Engineer: The surface this antibody Fv covers is a patch of aromatic side chains bordered by polar loops, on the FKBP-type PPIase domain of Mesomycoplasma hyopneumoniae trigger factor.

Target: GDVINFNFKGFIDDEPFDGGEGENFDLRIGSNSFIAGFEEQLVGLEIKKEADIYVTFPENYQVHTYANKKARFRVKINKIKENQPA

Starting Fv: VH: EVQLVQSGAEVKKPGESLKISCKGSGYIFTQSLTAWVRQMPGKGLEWMGMIILIDDDIRYSPSFQGQVTISADKSITTAYLQWSSLKASDTAMYYCARMGLVIHDALAYWGQGTLVTVSS VL: DIVMTQTPLSSPVTLGQPASISCRSSQSLVDDYGQRFLSWLQQRPGQPPRLLIYKGINRASGVPDRFSGSGAGTDFTLKISRVEAEDVGVYYCMQTLKTPYTFGGGTKVEIK

Computed backbone of the complex, before any changes:
Amino acid sequence: GDVINFNFKGFIDDEPFDGGEGENFDLRIGSNSFIAGFEEQLVGLEIKKEADIYVTFPENYQVHTYANKKARFRVKINKIKENQPA
Amino acid sequence: EVQLVQSGAEVKKPGESLKISCKGSGYIFTQSLTAWVRQMPGKGLEWMGMIILIDDDIRYSPSFQGQVTISADKSITTAYLQWSSLKASDTAMYYCARMGLVIHDALAYWGQGTLVTVSS
Amino acid sequence: DIVMTQTPLSSPVTLGQPASISCRSSQSLVDDYGQRFLSWLQQRPGQPPRLLIYKGINRASGVPDRFSGSGAGTDFTLKISRVEAEDVGVYYCMQTLKTPYTFGGGTKVEIK
């Protein structure tokens, strides 16, 4: 899959949380590297435009405070890097 | 800018106590996860444990449980690693590192290290 | 505890040539959602470690394209497509699937 470079900021109950923010991060689509449902909402977004993505932390998440919490991630795709299939 | 700044090098004798520090800035420290990693001279990296401040949880590697104390002072954004009675085998470089658990479950930001030398 | 076995121990390489580092775990590092709990760290001489690859295959911010991660399950690989002088150092894999988190023994990359 393609590699997407993007910025993101996460919110739980409209409050930012630690570890929920990043800039210029590369993510290979299909890698399952983010919370379930995240990658699917990233695909098809317009480059260089902000969008909101909604995910739910899994029940068994390592940080107990975040388990089962719904999060909103404000994302902005900076560029799409075409990549060779693995 | 995320920074972790550690206390200076220490030269100690066996049996002495020691508390070294890791001051974080540029992030929400009170919700953060701080790990401690040991590197003995000429050796690899060993995860000692971590403090998960948002859960008030401390997790130790079994190899270090009972040997060190991990703690933090939220008011000064500082994590600590502490020995009650040092041994010569505690001679090592000690790093603190911030873990991201949401989207990068990895040690993304590291302190500069604190060299601890324990000798008779 | 999850045991991480890293090979080779030392990888002398000619400038501009590739290097490949293997990491094998005693149990799968992939969770029920397919996430890979494996990262790669670089430690240049005299410096603290630096994150290169997270979740098995993703480059961390600022890491050059010549670094790539691959693998799943119990077998992971870090490749440097063209080794540069600044790549000299020790490389570690690390699992964060479950505590205690564990590292591979390290691979020293050096210019021959």

Analyst: The structures and their effects on binding are all computed, not measured. Numbering is sequential along each chain; binder residues are marked VH or VL, and the rest are the target's.

Engineer: VH Gln31 hydrogen-bonds to the Asp18 backbone, and VL Tyr33 rests on Ala36. Is VH Gln31Val/VL Tyr33Asn a stronger binder, weaker, or unchanged?

Analyst: Weaker, as predicted, so the start remains the current lead. VH Val31 touches Asp18 and VL Asn33 bonds through its backbone to Asn32, but VH Ile28 releases Asp18. Lost hydrogen bonds to Asp18 may be the cost.

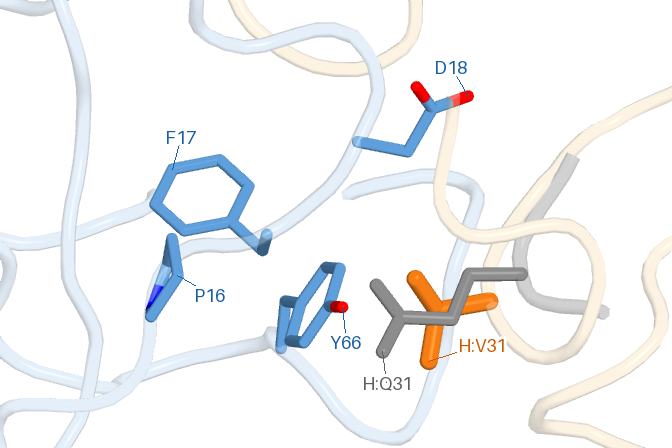
VH Gln31Val near Phe17 and Asp18, with the old side chain gray, the new orange and target residues blue. Throughout, dashed lines are the polar contacts of just the one model drawn; the text follows the consensus of the predictions, so the two can differ.

Engineer: VH Asp55 hydrogen-bonds to the His64 and Thr65 backbone and the Thr65 side chain, and VL Tyr54 to the Asp26 backbone. What does VH Asp55Ala/VL Tyr54Phe do to the complex?

Analyst: It is predicted to weaken it greatly, leaving no reliable pose. Both mutations remove hydrogen-bonding groups, so either could be responsible.

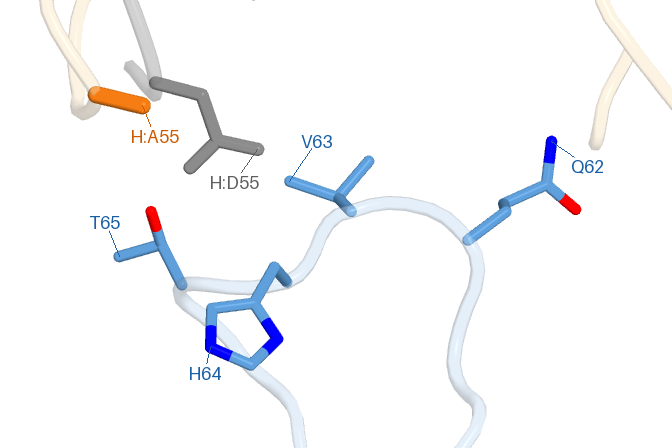
VH Asp55Ala beside Val63, His64 and Thr65.

Engineer: Is VH Asp55Thr alone, at that same His64 and Thr65 contact, predicted to strengthen or weaken binding?

Analyst: To weaken it greatly, with placement again uncertain. Threonine probably cannot replace a carboxylate in accepting backbone hydrogen bonds.

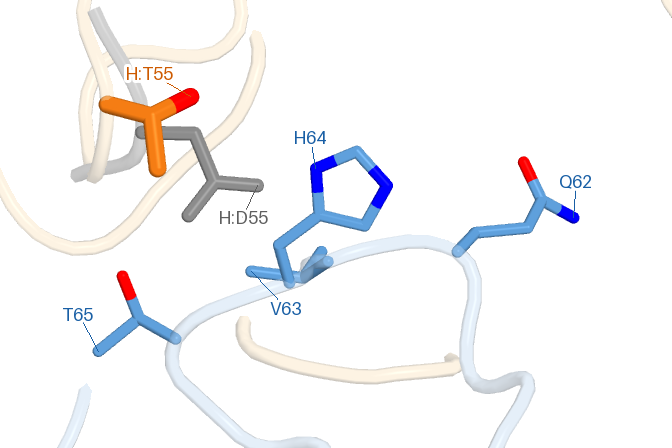
VH Asp55Thr, laid onto the earlier design's pose, near His64 and Thr65.

Engineer: VH Ile54 contacts Thr65 and Tyr66, and VH Arg98 forms a salt bridge with Asp18. Would VH Ile54Tyr/Arg98Leu bind better or worse?

Analyst: Far worse, in the model. VH Tyr54 also reaches Val63, but VH Leu98 merely touches Asp18, which loses its bonds to VH Ile28 and Gln31 too. Dismantling that polar network is a likely cause, though neither mutation is isolated.

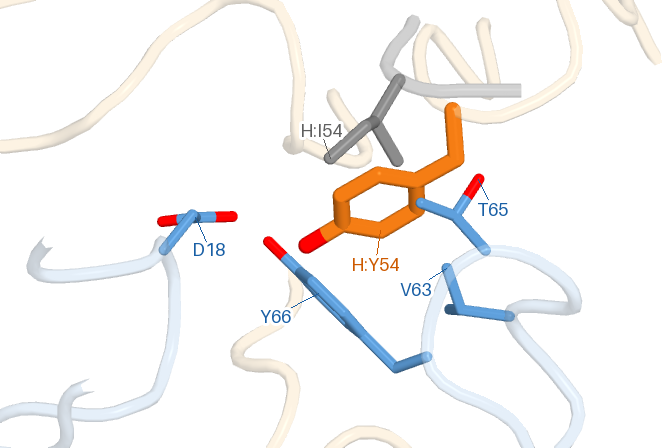
VH Ile54Tyr with Val63, Thr65 and Tyr66.

Engineer: VL Gly34 grazes Ser31 and Asn32. Does VL Gly34Arg count as stronger, weaker, or no change?

Analyst: No predicted change, so it is not kept. The arginine meets Asn32 while VL Tyr33 leaves Ala36, perhaps an even trade.

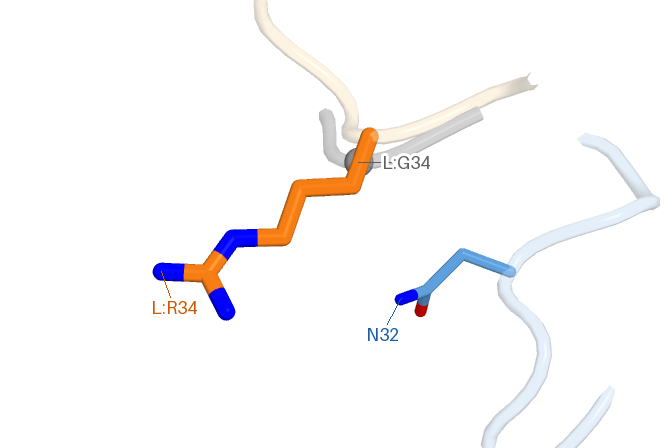
VL Gly34Arg beside Asn32.

Engineer: VH Ile52 has no consistent target contact. What does VH Ile52Tyr do to binding strength?

Analyst: Predicted binding falls sharply, and no dependable pose emerges. Contacts don't explain it; the larger ring may disturb neighboring binder loops.

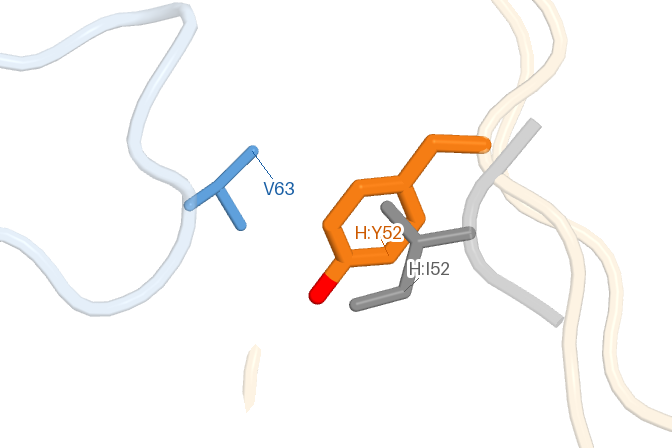
VH Ile52Tyr near Val63.

Engineer: VH Ile103 sits against Phe8 and Phe34. Is VH Ile103Leu expected to strengthen or weaken binding?

Analyst: Neither. Leucine loses Phe8 but retains Phe34, which seems sufficient.

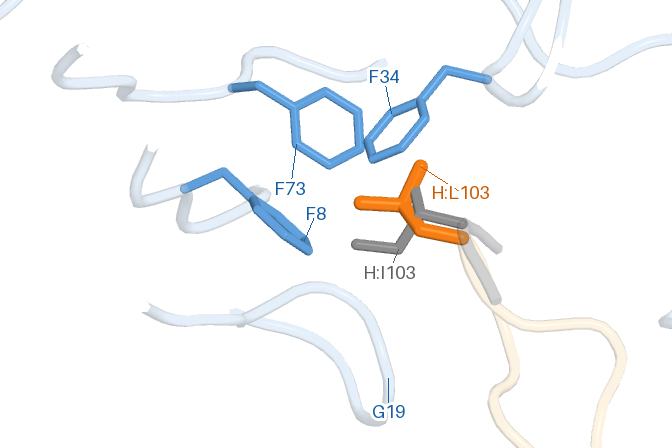
VH Ile103Leu among Phe8, Phe34 and Phe73.

Engineer: VH Asp55 lies against Val63 and His64, besides making its hydrogen bonds. Would VH Asp55Glu bind worse or better?

Analyst: Better, by prediction, and it becomes the current lead. Glutamate keeps the packing and backbone bonds, though not the bond to the Thr65 side chain, while VH Leu101 gains Tyr66. Given the threonine result, the carboxylate probably matters, and extra reach may let nearby loops resettle.

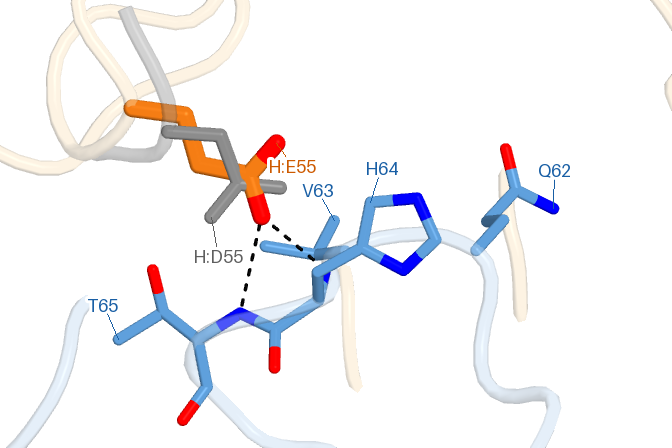
VH Asp55Glu beside Val63, His64 and Thr65.

Engineer: VH Ser32 brushes Asp18, and VL Tyr33 now rests on Pro58. Where does VH Ser32Ala/VL Tyr33Val fall: stronger, weaker, or unchanged?

Analyst: Weaker, as modelled. VH Ala32 still brushes Asp18, VL Val33 trades Pro58 for a backbone bond to Asn32, and VH Leu33 leaves Val63. Lost packing may be responsible.

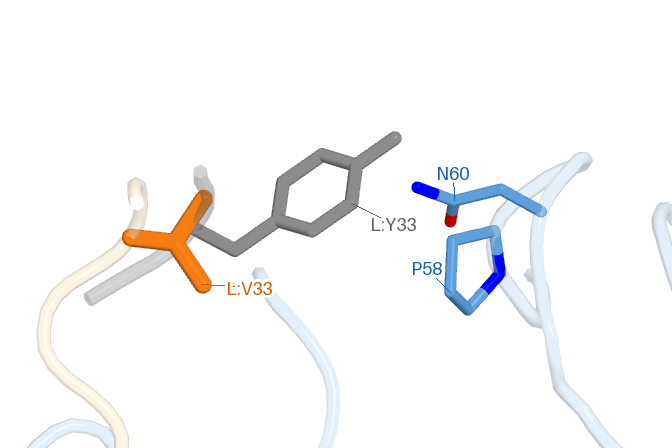
VL Tyr33Val near Pro58 and Asn60.

Engineer: In CDR-H3, VH Gly100 hardly reaches Gly19, while VH Leu101 contacts Gly19, Tyr61, Val63 and Tyr66. What does VH Gly100Leu/Leu101Val do to the complex?

Analyst: It is predicted to strengthen it, and both mutations join the current lead. VH Leu100 covers Gly19 and Phe25; VH Val101 gives up Val63 but leans on Tyr61 and bonds backbone to backbone with Gly19. Together they plausibly fill empty space and seat the loop closer.

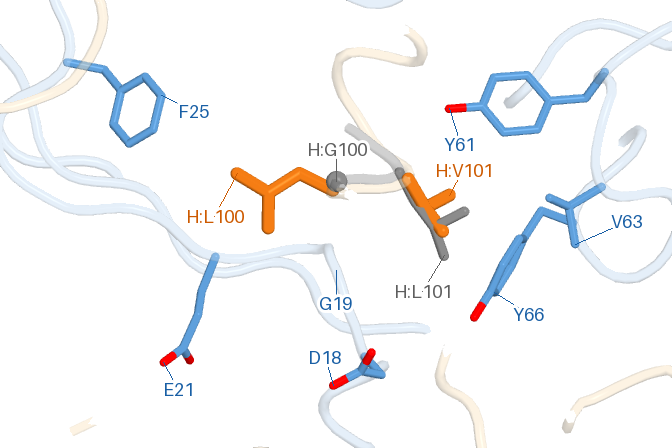
VH Gly100Leu/Leu101Val with Gly19, Phe25, Tyr61 and Tyr66.

Engineer: VH Leu100 shares Phe25 with VL Ser61, which also bonds to the Glu23 backbone. Is VH Leu100Asp/VL Ser61Gly predicted to strengthen or weaken binding?

Analyst: To weaken it. The aspartate only skims Gly19, and the glycine makes no lasting contact. Both abandon Phe25, and a charge probably suits that ring poorly.

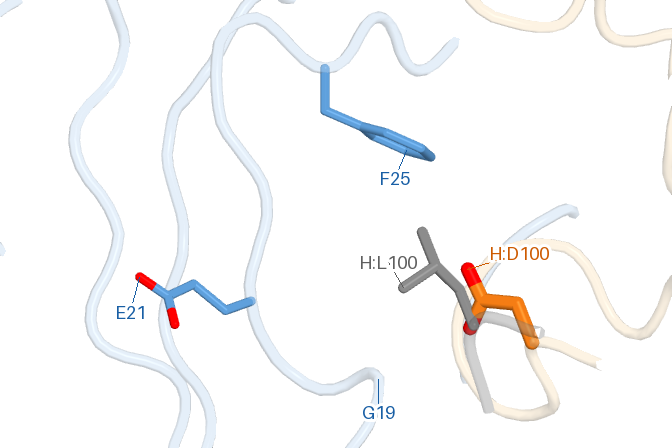
VH Leu100Asp near Gly19, Glu21 and Phe25.

Engineer: VH Ile103 touches Phe34, and the VL Tyr33 backbone now bonds to Asn32. Would VH Ile103Val/VL Tyr33His bind better or worse?

Analyst: Neither, in the prediction. Both contacts survive, presumably because valine is still hydrophobic and the backbone bond needs no particular side chain.

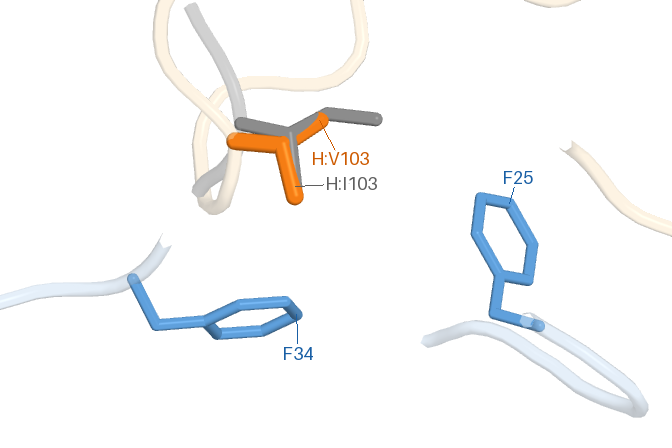
VH Ile103Val beside Phe25 and Phe34.

Engineer: VH His104 lies on Tyr61, and VL Ile57 on Arg28 and Ser31. Is VH His104Leu/VL Ile57Met stronger, weaker, or unchanged?

Analyst: Computed binding is about unchanged. Both replacements keep the same partners, suggesting some freedom of shape.

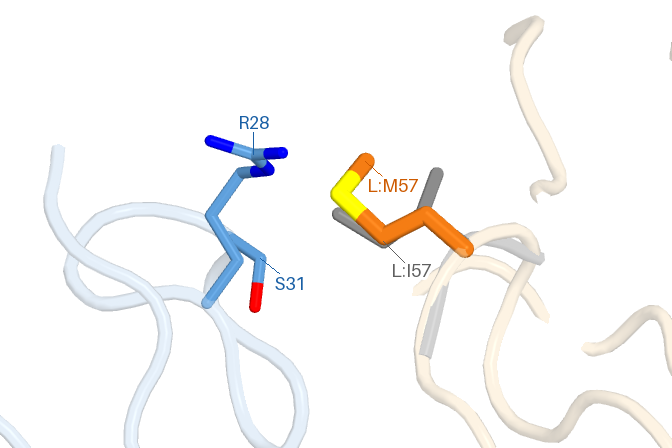
VL Ile57Met with Arg28 and Ser31.

Engineer: With VL Tyr33 holding Asn32 through its backbone, what does VL Tyr33Val alone do?

Analyst: Nothing notable to predicted binding, and that bond persists. The earlier loss with this mutation may therefore reflect VH Ser32Ala, or the Pro58 contact tyrosine had then.

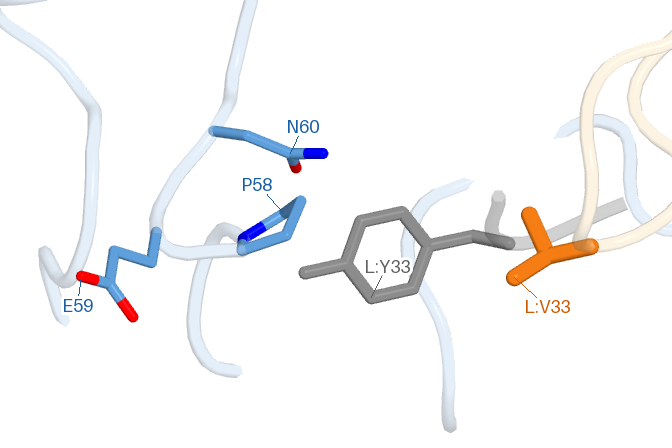
VL Tyr33Val near Pro58, Glu59 and Asn60.

Engineer: VH His104 touches Tyr61, while VH Asp105 has no stable target partner. Is VH His104Phe/Asp105Gly predicted to strengthen or weaken binding?

Analyst: To strengthen it, making this the current lead. VH Phe104 settles on Gln62 and Val63, VH Gly105 stays clear of the target, and the VH Val102 backbone gains a bond to Tyr61. The nonpolar ring, glycine's flexibility or the removed charge could each contribute.

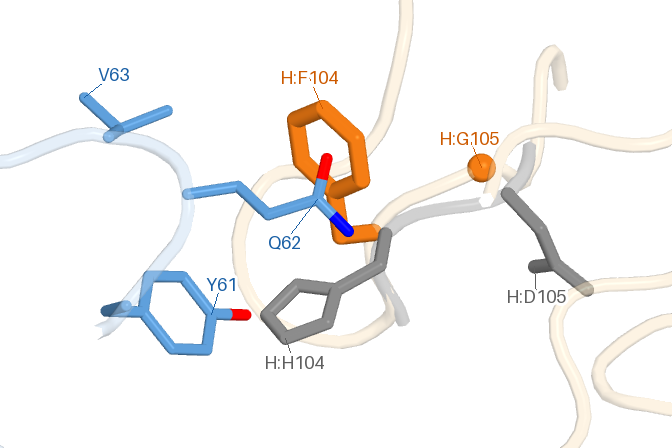
VH His104Phe/Asp105Gly with Tyr61, Gln62 and Val63.

Engineer: Framework residue VL Tyr54 contacts Phe25 and Phe34 and bonds to the Asp26 backbone. Would VL Tyr54Phe alone bind worse or better?

Analyst: Worse, as predicted. The ring keeps both neighbors, but the Asp26 bond disappears, along with CDR-H3 backbone bonds to Gly19 and Tyr61. The hydroxyl apparently helps position the interface.

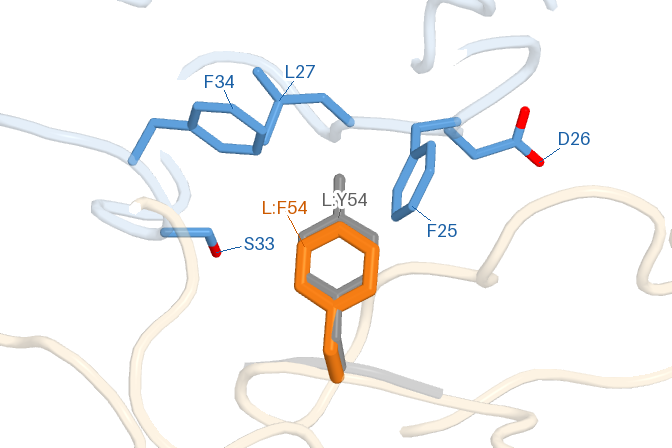
VL Tyr54Phe among Phe25, Asp26 and Phe34.

Engineer: VL Leu97 just grazes Gln62. Is VL Leu97Asp stronger, weaker, or no change?

Analyst: No change is expected, and it is not kept. Aspartate finds no regular partner, and leucine probably contributes little there.

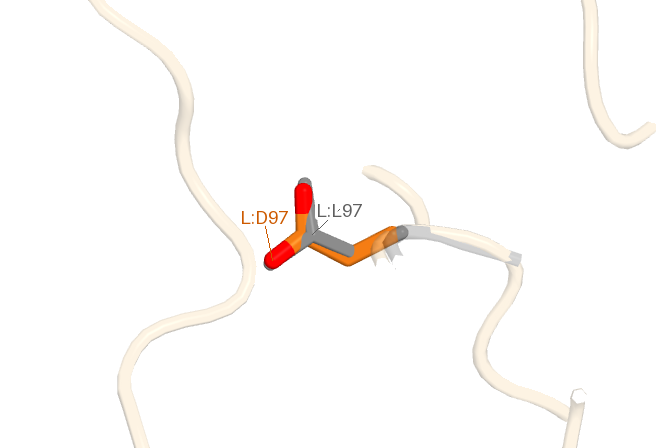
VL Leu97Asp, with no target residue close enough to draw.

Engineer: Which design is best overall?

Analyst: The one carrying VH Asp55Glu/Gly100Leu/Leu101Val/His104Phe/Asp105Gly, with VL unchanged. It is predicted to bind far better than the start, with a confidently modelled interface.

Final Fv: VH: EVQLVQSGAEVKKPGESLKISCKGSGYIFTQSLTAWVRQMPGKGLEWMGMIILIEDDIRYSPSFQGQVTISADKSITTAYLQWSSLKASDTAMYYCARMLVVIFGALAYWGQGTLVTVSS VL: DIVMTQTPLSSPVTLGQPASISCRSSQSLVDDYGQRFLSWLQQRPGQPPRLLIYKGINRASGVPDRFSGSGAGTDFTLKISRVEAEDVGVYYCMQTLKTPYTFGGGTKVEIK

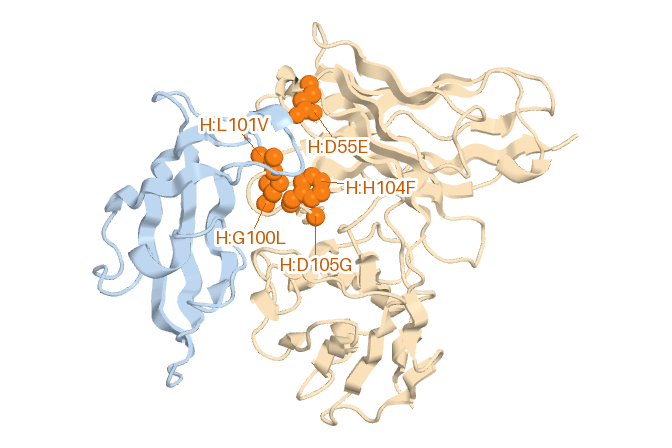
The whole final complex, with the target pale blue, the binder pale orange and side chains that differ from the start as orange spheres.

Engineer: What does this target want from a binder?

Analyst: The predictions favor a hydrophobic CDR-H3 surrounded by polar anchors. Nonpolar side chains at VH 100 to 104 cover Phe25, Phe34, Val63 and Tyr66, while their backbone bonds to Gly19 and Tyr61. The favored anchors are a carboxylate at VH 55, preferably glutamate, for the His64 and Thr65 backbone, and tyrosine at VL 54 for Asp26. VH Arg98 and Gln31 appear to secure Asp18, though that evidence, like the CDR-H3 gains, comes from paired mutations.

VH 103 tolerates other aliphatic side chains, and VL 34, 57 and 97 accept the replacements tried without gain. The predictions argue against stripping the anchors' polar groups, putting a bulky ring at VH 52 and, less certainly, placing an acid at VH 100 beside Phe25.